Designing a minibinder against a Pseudomonas syringae TUDOR domain protein

The target is the hypervirulence associated protein TUDOR domain-containing protein from the Pseudomonas syringae group, or possibly one domain of it.

Target sequence: MTTAFKVGDAVRWNSEAGEIHGKVTKVHVKDVEFMGKQRPASKDEPQFEVKSDKTGHLAMHHAEALKRA

The starting binder is a helical minibinder of 76 residues: SSEEERLDIEIEEFYEYLGELLGQYELNDPEDVIIILRIIREFKRKYGVKPSNPKARRIFKIEKRLEERLKRLEEQ

Predicted complex (target, then binder):
């Protein structure tokens, strides 16, 4: 199974606060609870947990929201 | 002061986190808006953040925007 990103990849994504730079910390291929919500995930549509380099805060995104840094 | 500098850092870090929260929750769901508002208010209480603090202006603007959104959602 090949995913668009793997743990350790340097990535960037957009938020209200601007462009965030960080790293993939987990790849979810099954449904997962994140920030009090059940988030759908599958091998075909994985969710990437990412961590901000600046602040250490976590976010979760599909591949389409992430770019290689 | 070093305490003021630490508060400024906490405010900047919270603002980045808040930006992510706005993209991670469903803002057409009033329960999600309520959750984010609680997070903002707990941060302000924990660090004693006042509306007069210029470094926190963006946080207070977001809070006001979410309060107005919640009001509209509850009127539907």
């Amino acid at each position: 199974m090949t995913t668009a990103f793997k743990v350790g990849d340097a990535v960037r994504w957009n938020s209200e606060a601007g462009e965030i730079h960080g790293k993939v910390t987990k790849v979810h291929v099954k449904d997962v609870e994140f920030m009090g919500k059940q988030r759908p995930a599958s091998k075909d549509e994985p969710q990437f947990e990412v961590k901000s380099d600046k602040t250490g805060h976590l976010a979760m995104h599909h591949a389409e929201a992430l770019k290689r840094a | 002061s070093s305490e003021e500098e630490r508060l400024d850092i906490e405010i900047e870090e919270f603002y980045e986190y808040l930006g992510e929260l706005l993209g991670q929750y469903e803002l057409n769901d009033p329960e999600d808006v309520i959750i984010i508002l609680r997070i903002i208010r707990e941060f302000k209480r924990k660090y004693g953040v006042k509306p007069s603090n210029p470094k926190a202006r963006r946080i207070f603007k977001i809070e006001k925007r979410l309060e107005e959104r919640l009001k509209r959602l509850e009127e539907q």

The site spans strands and loops. The target's Trp13, Ile20, Met35, His57 and Ala59 offer packing surfaces, Ser52 and Thr55 offer hydroxyl groups, and Glu16, Lys37, Arg39 and Lys54 supply charges. The binder meets them mainly with its first helix.

All structures and binding outcomes here are computed rather than measured. Each design is made from, and compared with, the best so far, called the working design.

Design 1. What does Y17L do in the binder's first helix? Prediction: It is predicted to weaken binding greatly. Binder Tyr17 rests against target His57, and with leucine the binder cannot be placed reliably. A branched aliphatic side chain may be a poor substitute for a flat ring beside histidine.

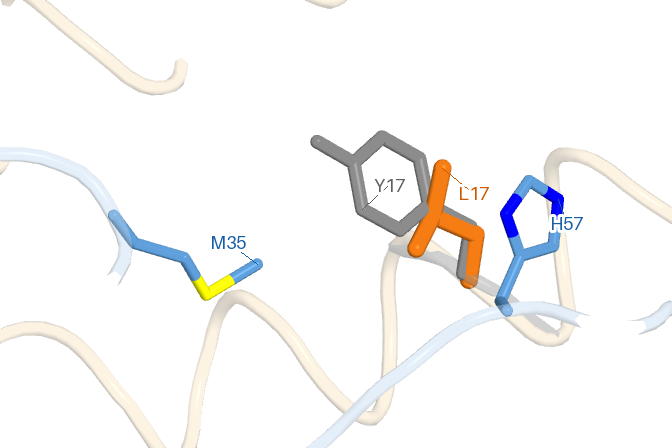
Y17L laid onto the earlier pose near target Met35 and His57, with the old side chain gray, the new one orange and target residues blue. Only one of the repeated predictions is pictured each time, with dashes for its possible hydrogen bonds; only those that persist from model to model count as bonds in the text.

Design 2. How does E12Q, in the same helix, fare? Prediction: It is computed to be about neutral and is not kept. The uncharged glutamine gives up a salt bridge to target Lys54, but binder Glu16 takes over that pairing, which may compensate.

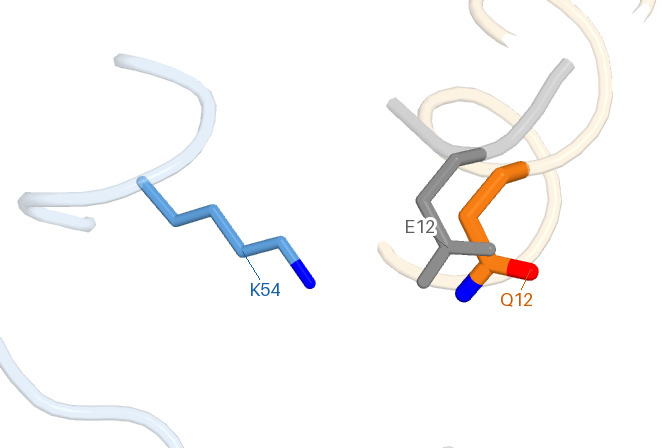
E12Q beside target Lys54.

Design 3. What follows from Q24D, at the end of the first helix? Prediction: This design is predicted to bind much more tightly and becomes the working design. Binder Gln24 lies against target Met35 and Ala59 and hydrogen-bonds to Arg39 and the Met60 backbone. With the shorter, charged aspartate, the binder shifts, and position 24 pairs backbone to backbone with target Asn14. Binder Glu16 also gains a salt bridge to target Lys54, so the benefit may come from the whole rearrangement.

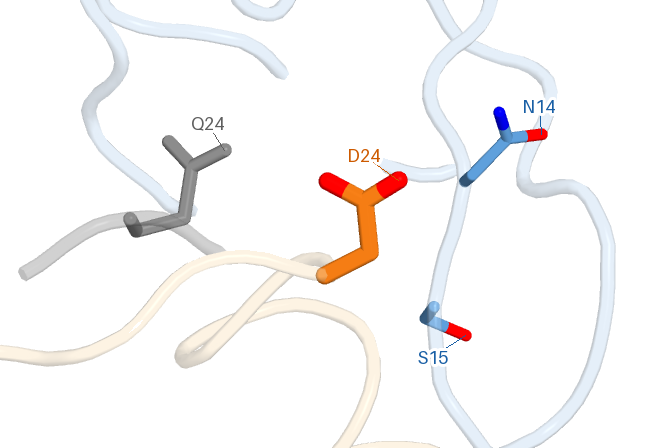
Q24D near target Asn14 and Ser15, with the old binder laid onto the new pose.

Design 4. What happens with Y17D + E20Q + D24Q? Prediction: The combination is computed to be highly unfavorable. It removes the ring against target His57, neutralizes a hydrogen-bond partner of target Ser52 and Thr55, and undoes the previous change. No dependable complex emerges, and the three effects cannot be separated.

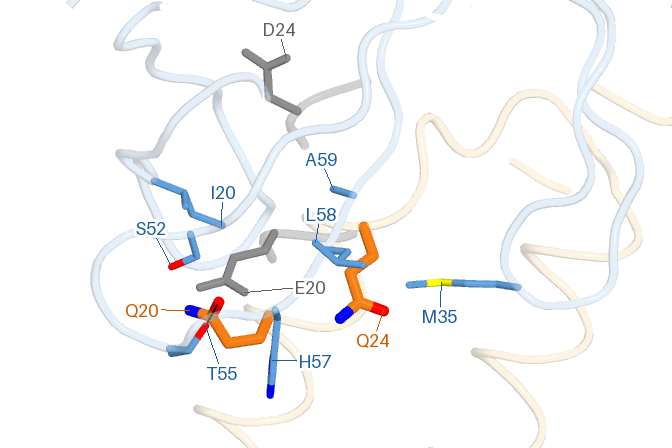
E20Q + D24Q near target Ile20, Met35, Ser52, Thr55 and His57.

Design 5. Does E13D, in the first helix, alter binding? Prediction: The design is predicted to bind far worse. Aspartate keeps the charge on a shorter side chain, yet the binder's placement becomes uncertain. Binder Glu13 has no lasting target contact in the working design, so contacts do not explain this.

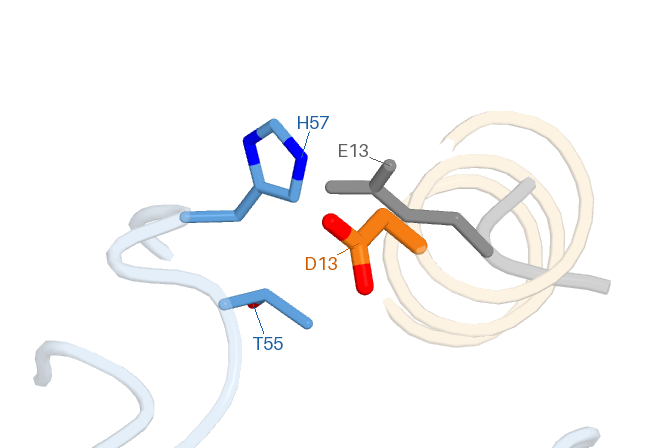
E13D near target Thr55 and His57.

Design 6. What is the effect of Y17L + E31L + D32L? Prediction: It is predicted to weaken binding sharply, leaving no clear binding position. In the binder's second helix, Glu31 touches target Lys37, and Asp32 forms salt bridges with target Lys37 and Arg39. Leucine cannot pair with those charges, although losing binder Tyr17 might be enough to explain the result.

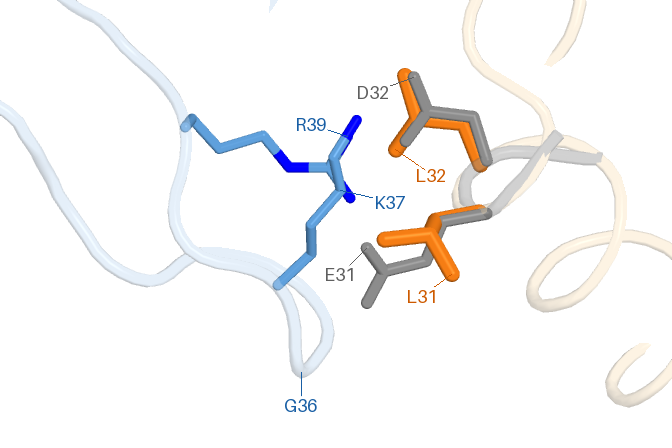
E31L + D32L laid onto the earlier pose near target Gly36, Lys37 and Arg39.

Design 7. How does E20Q + Y25I + I62V compare? Prediction: This design is predicted to bind much more weakly, with no reliable fit. Binder position 20 loses its charge, loop position 25 loses the tyrosine that hydrogen-bonds to target His61, and position 62 in the third helix shrinks beside target Glu16. No single change can be blamed.

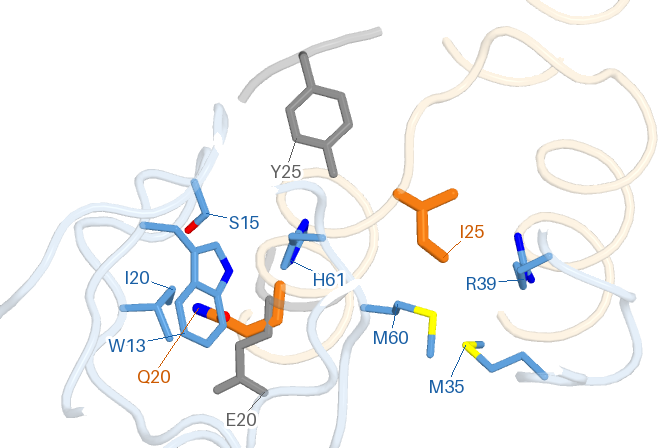
E20Q + Y25I laid onto the earlier pose near target Trp13, Ile20, Met35 and His61.

Design 8. What comes of E13F + G23N + R65A? Prediction: The set is computed to be very unfavorable, and its placement is unresolved. Alanine cannot make binder Arg65's salt bridge to target Glu16. Asparagine may crowd the spot where binder Gly23 grazes target Trp13 and Asn14, while phenylalanine adds bulk at a position without a stable contact.

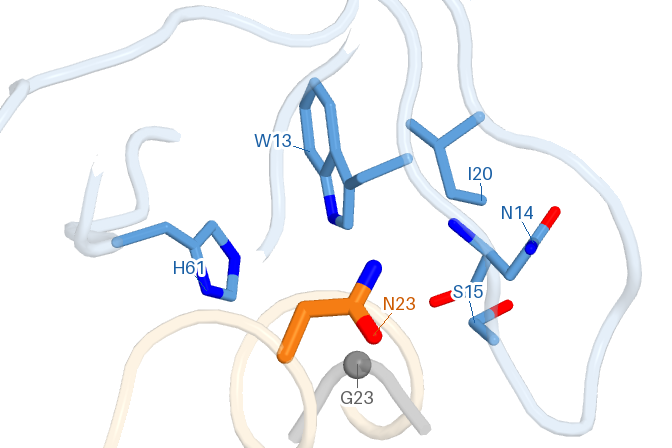
G23N laid onto the earlier pose near target Trp13, Asn14, Ser15 and His61.

Design 9. What does Y17D do alone? Prediction: It is predicted to weaken binding severely, and no convincing complex forms. Aspartate could in principle interact with target His57, but it lacks the broad ring surface that this contact appears to need.

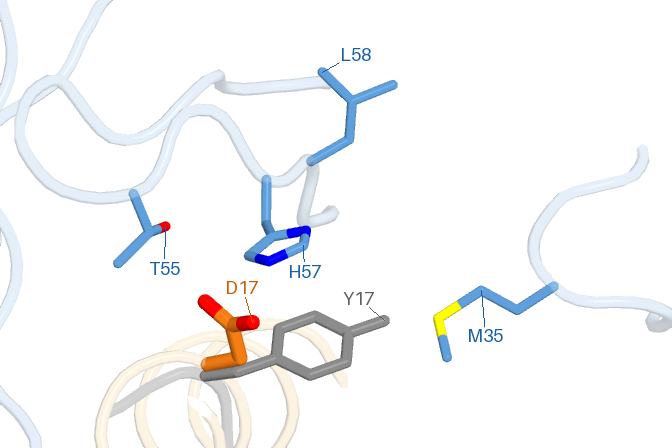
Y17D laid onto the earlier pose near target Met35, Thr55, His57 and Leu58.

Design 10. How does Y15W, in the first helix, fare? Prediction: It is predicted to strengthen binding and joins Q24D in the working design. Binder Tyr15 lies on target Glu16 and Ala17 and hydrogen-bonds to that glutamate's backbone. Tryptophan loses the bond but keeps the packing, and its larger ring may cover this loop better.

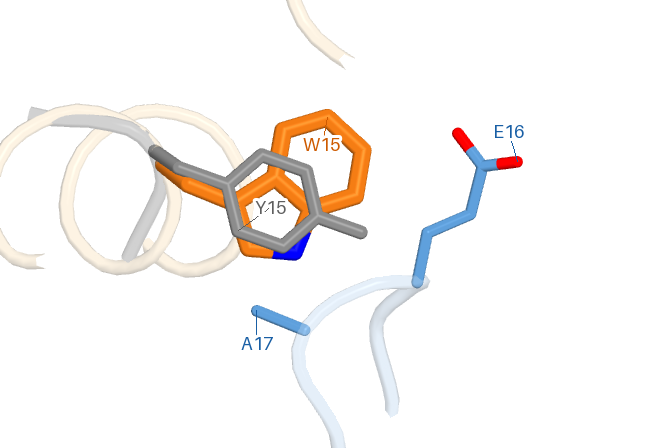
Y15W beside target Glu16 and Ala17.

Design 11. What happens with E13D + Y17D + D24Q? Prediction: The design is predicted to bind far worse and cannot be positioned with confidence. It shortens binder residue 13, replaces the aspartate beside target Asn14 and removes the ring at target His57. That last loss is a plausible cause, given design 9.

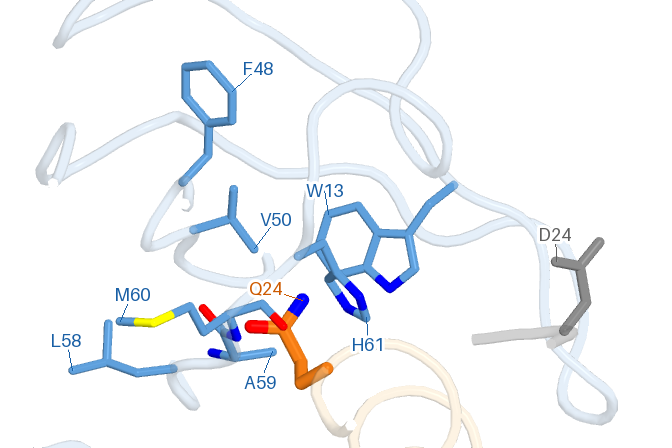
D24Q laid onto the earlier pose near target Trp13, Ala59, Met60 and His61.

Design 12. What does D24Q do by itself? Prediction: It is computed to be unfavorable, so Asp24 stays. The binder shifts, and its Gln24 leaves target Asn14 for Met35, Arg39, Ala59 and Met60. Binder Glu16 loses its salt bridge to target Lys54, and binder Glu20 loses hydrogen bonds to target Trp13 and Ser52. These losses may outweigh the recovered contacts.

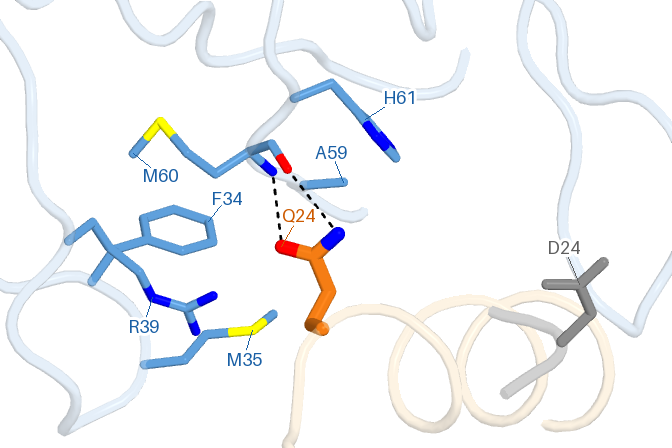
D24Q near target Met35, Arg39, Ala59 and Met60, with the old binder laid onto the new pose.

Design 13. What comes of E13D + E20Q + D24Q? Prediction: This design is predicted to bind better, and all three changes enter the working design. The binder shifts, with Gln24 again beside target Met35 and Ala59. Binder Asp13 now touches target Thr55 and hydrogen-bonds to His57. Binder Gln20 leaves target Ser52 and Thr55 but stays against Trp13 and Ile20, hydrogen-bonding to the tryptophan, while binder Glu16 takes over both hydroxyls. Since E13D and D24Q are each unfavorable alone, their value seems to depend on neighboring residues and on how the helix sits.

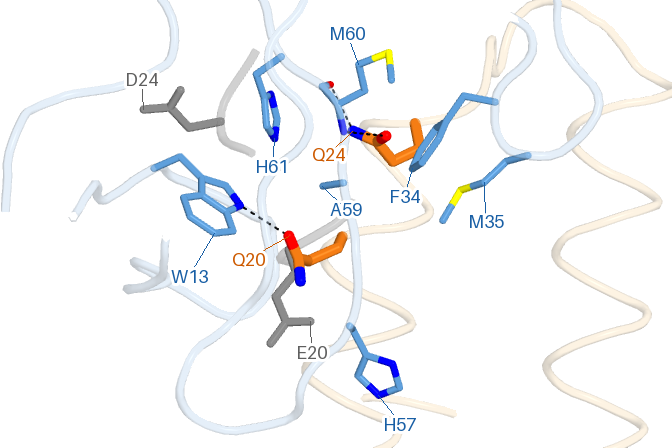
E20Q + D24Q near target Trp13, Met35, Ala59 and Met60.

Design 14. What is the effect of E16I + D29K + R65K? Prediction: It is predicted to weaken binding greatly, with no trustworthy arrangement. Isoleucine cannot hydrogen-bond to target Ser52 and Thr55. Lysine at binder loop position 29 may repel target Lys37, formerly a salt-bridge partner. R65K keeps the positive charge facing target Glu16 but alters its geometry.

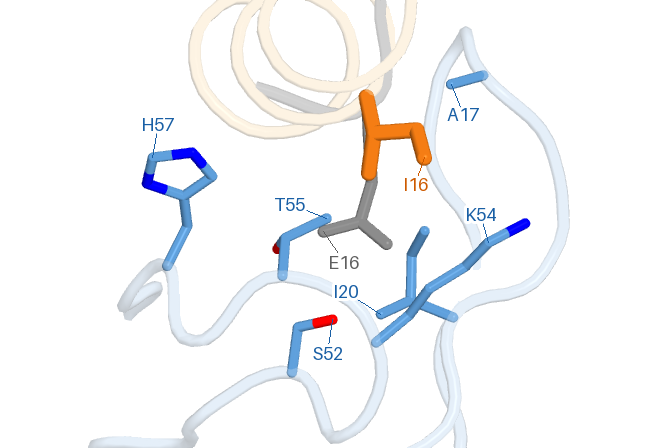
E16I near target Ile20, Ser52, Lys54 and Thr55.

Design 15. How does Y17F compare? Prediction: The design is predicted to bind about as well, and tyrosine stays. Phenylalanine still rests against target His57, suggesting that the ring matters more than the hydroxyl.

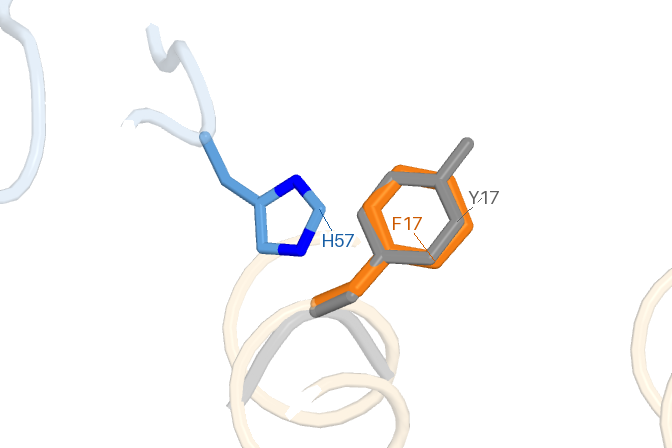
Y17F beside target His57.

Design 16. What follows from Y17S? Prediction: It is computed to be strongly unfavorable, leaving the binder's position in doubt. Serine offers target His57 a hydroxyl without a ring, which supports the inference that aromatic packing is needed here.

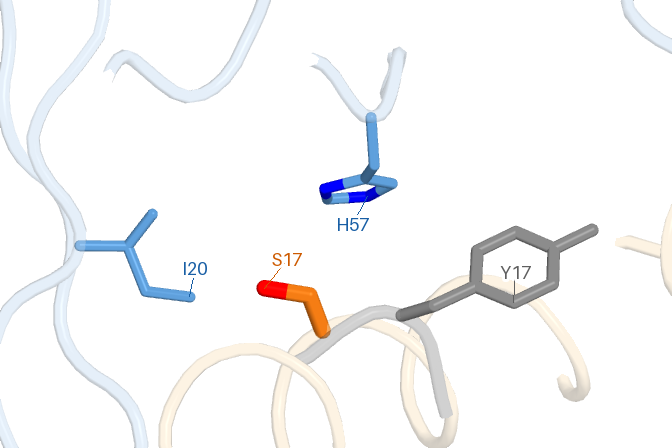
Y17S near target Ile20 and His57.

Design 17. What does D13Y + E16N + Q20I do? Prediction: This design is predicted to bind far more weakly and has no well-defined placement. Bulky tyrosine replaces the aspartate bonded to target His57, asparagine may not reach target Ser52 and Thr55, and isoleucine's side chain cannot hydrogen-bond to target Trp13. Any of these could contribute.

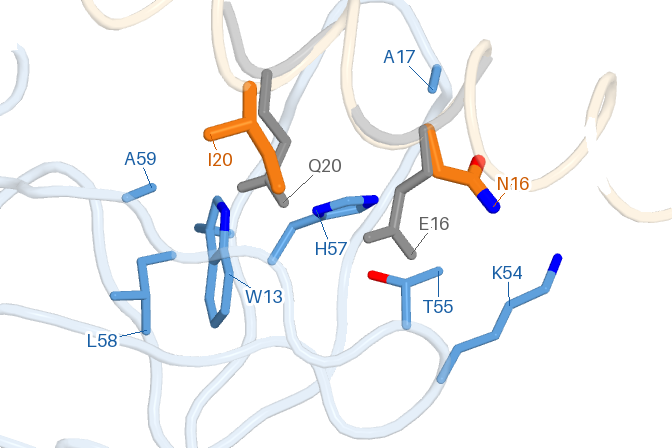
E16N + Q20I laid onto the earlier pose near target Trp13, Thr55 and His57.

Design 18. Does K44L, in the second helix, alter binding? Prediction: Binding is computed to be essentially unchanged, and lysine stays. Neither side chain makes a lasting contact with the target.

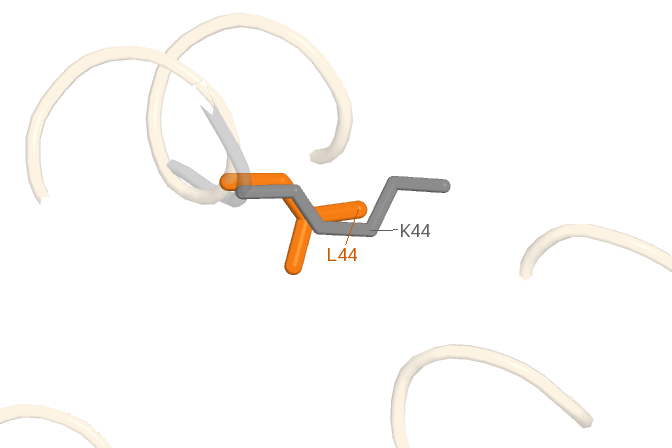
K44L, with no target residue close enough to be drawn.

The best overall is design 13, predicted to bind much more tightly than the starting binder, with a confidently modelled interface. It carries E13D + Y15W + E20Q, and position 24 is back to its original glutamine.

Final sequence: SSEEERLDIEIEDFWEYLGQLLGQYELNDPEDVIIILRIIREFKRKYGVKPSNPKARRIFKIEKRLEERLKRLEEQ

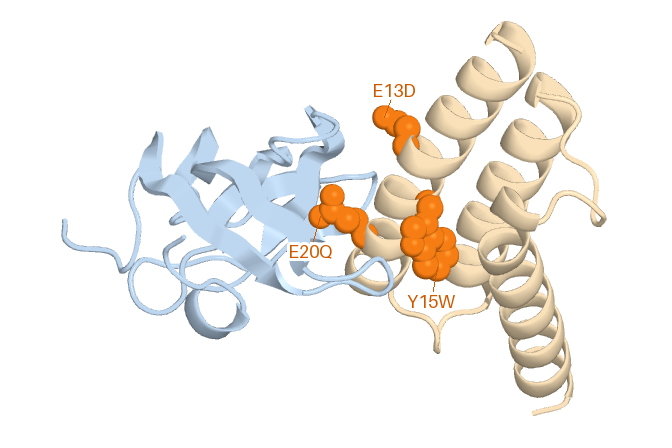
The final complex, with the target pale blue, the binder pale orange and side chains that differ from the start as orange spheres.

The predictions favor an interface carried by the binder's first helix, with two aromatic side chains: tryptophan at 15 over target Glu16 and Ala17, and tyrosine or phenylalanine at 17 against target His57. Around them they favor a matched polar set: Asp13 for target His57, Glu16 for target Ser52 and Thr55, Gln20 for target Trp13, and Gln24 for target Met35, Ala59 and the Met60 backbone. Aspartate at 24 supports an alternative fit when binder positions 13 and 20 are glutamates.

Farther out, the favored design pairs binder Asp29 and Asp32 with target Lys37, and binder Arg65 with target Glu16, although these positions are only tested alongside other changes. The predictions argue most clearly against leucine, aspartate or serine at binder position 17. They also caution against judging positions 13, 20 and 24 separately, since a change that is unfavorable alone can belong to a favorable combination.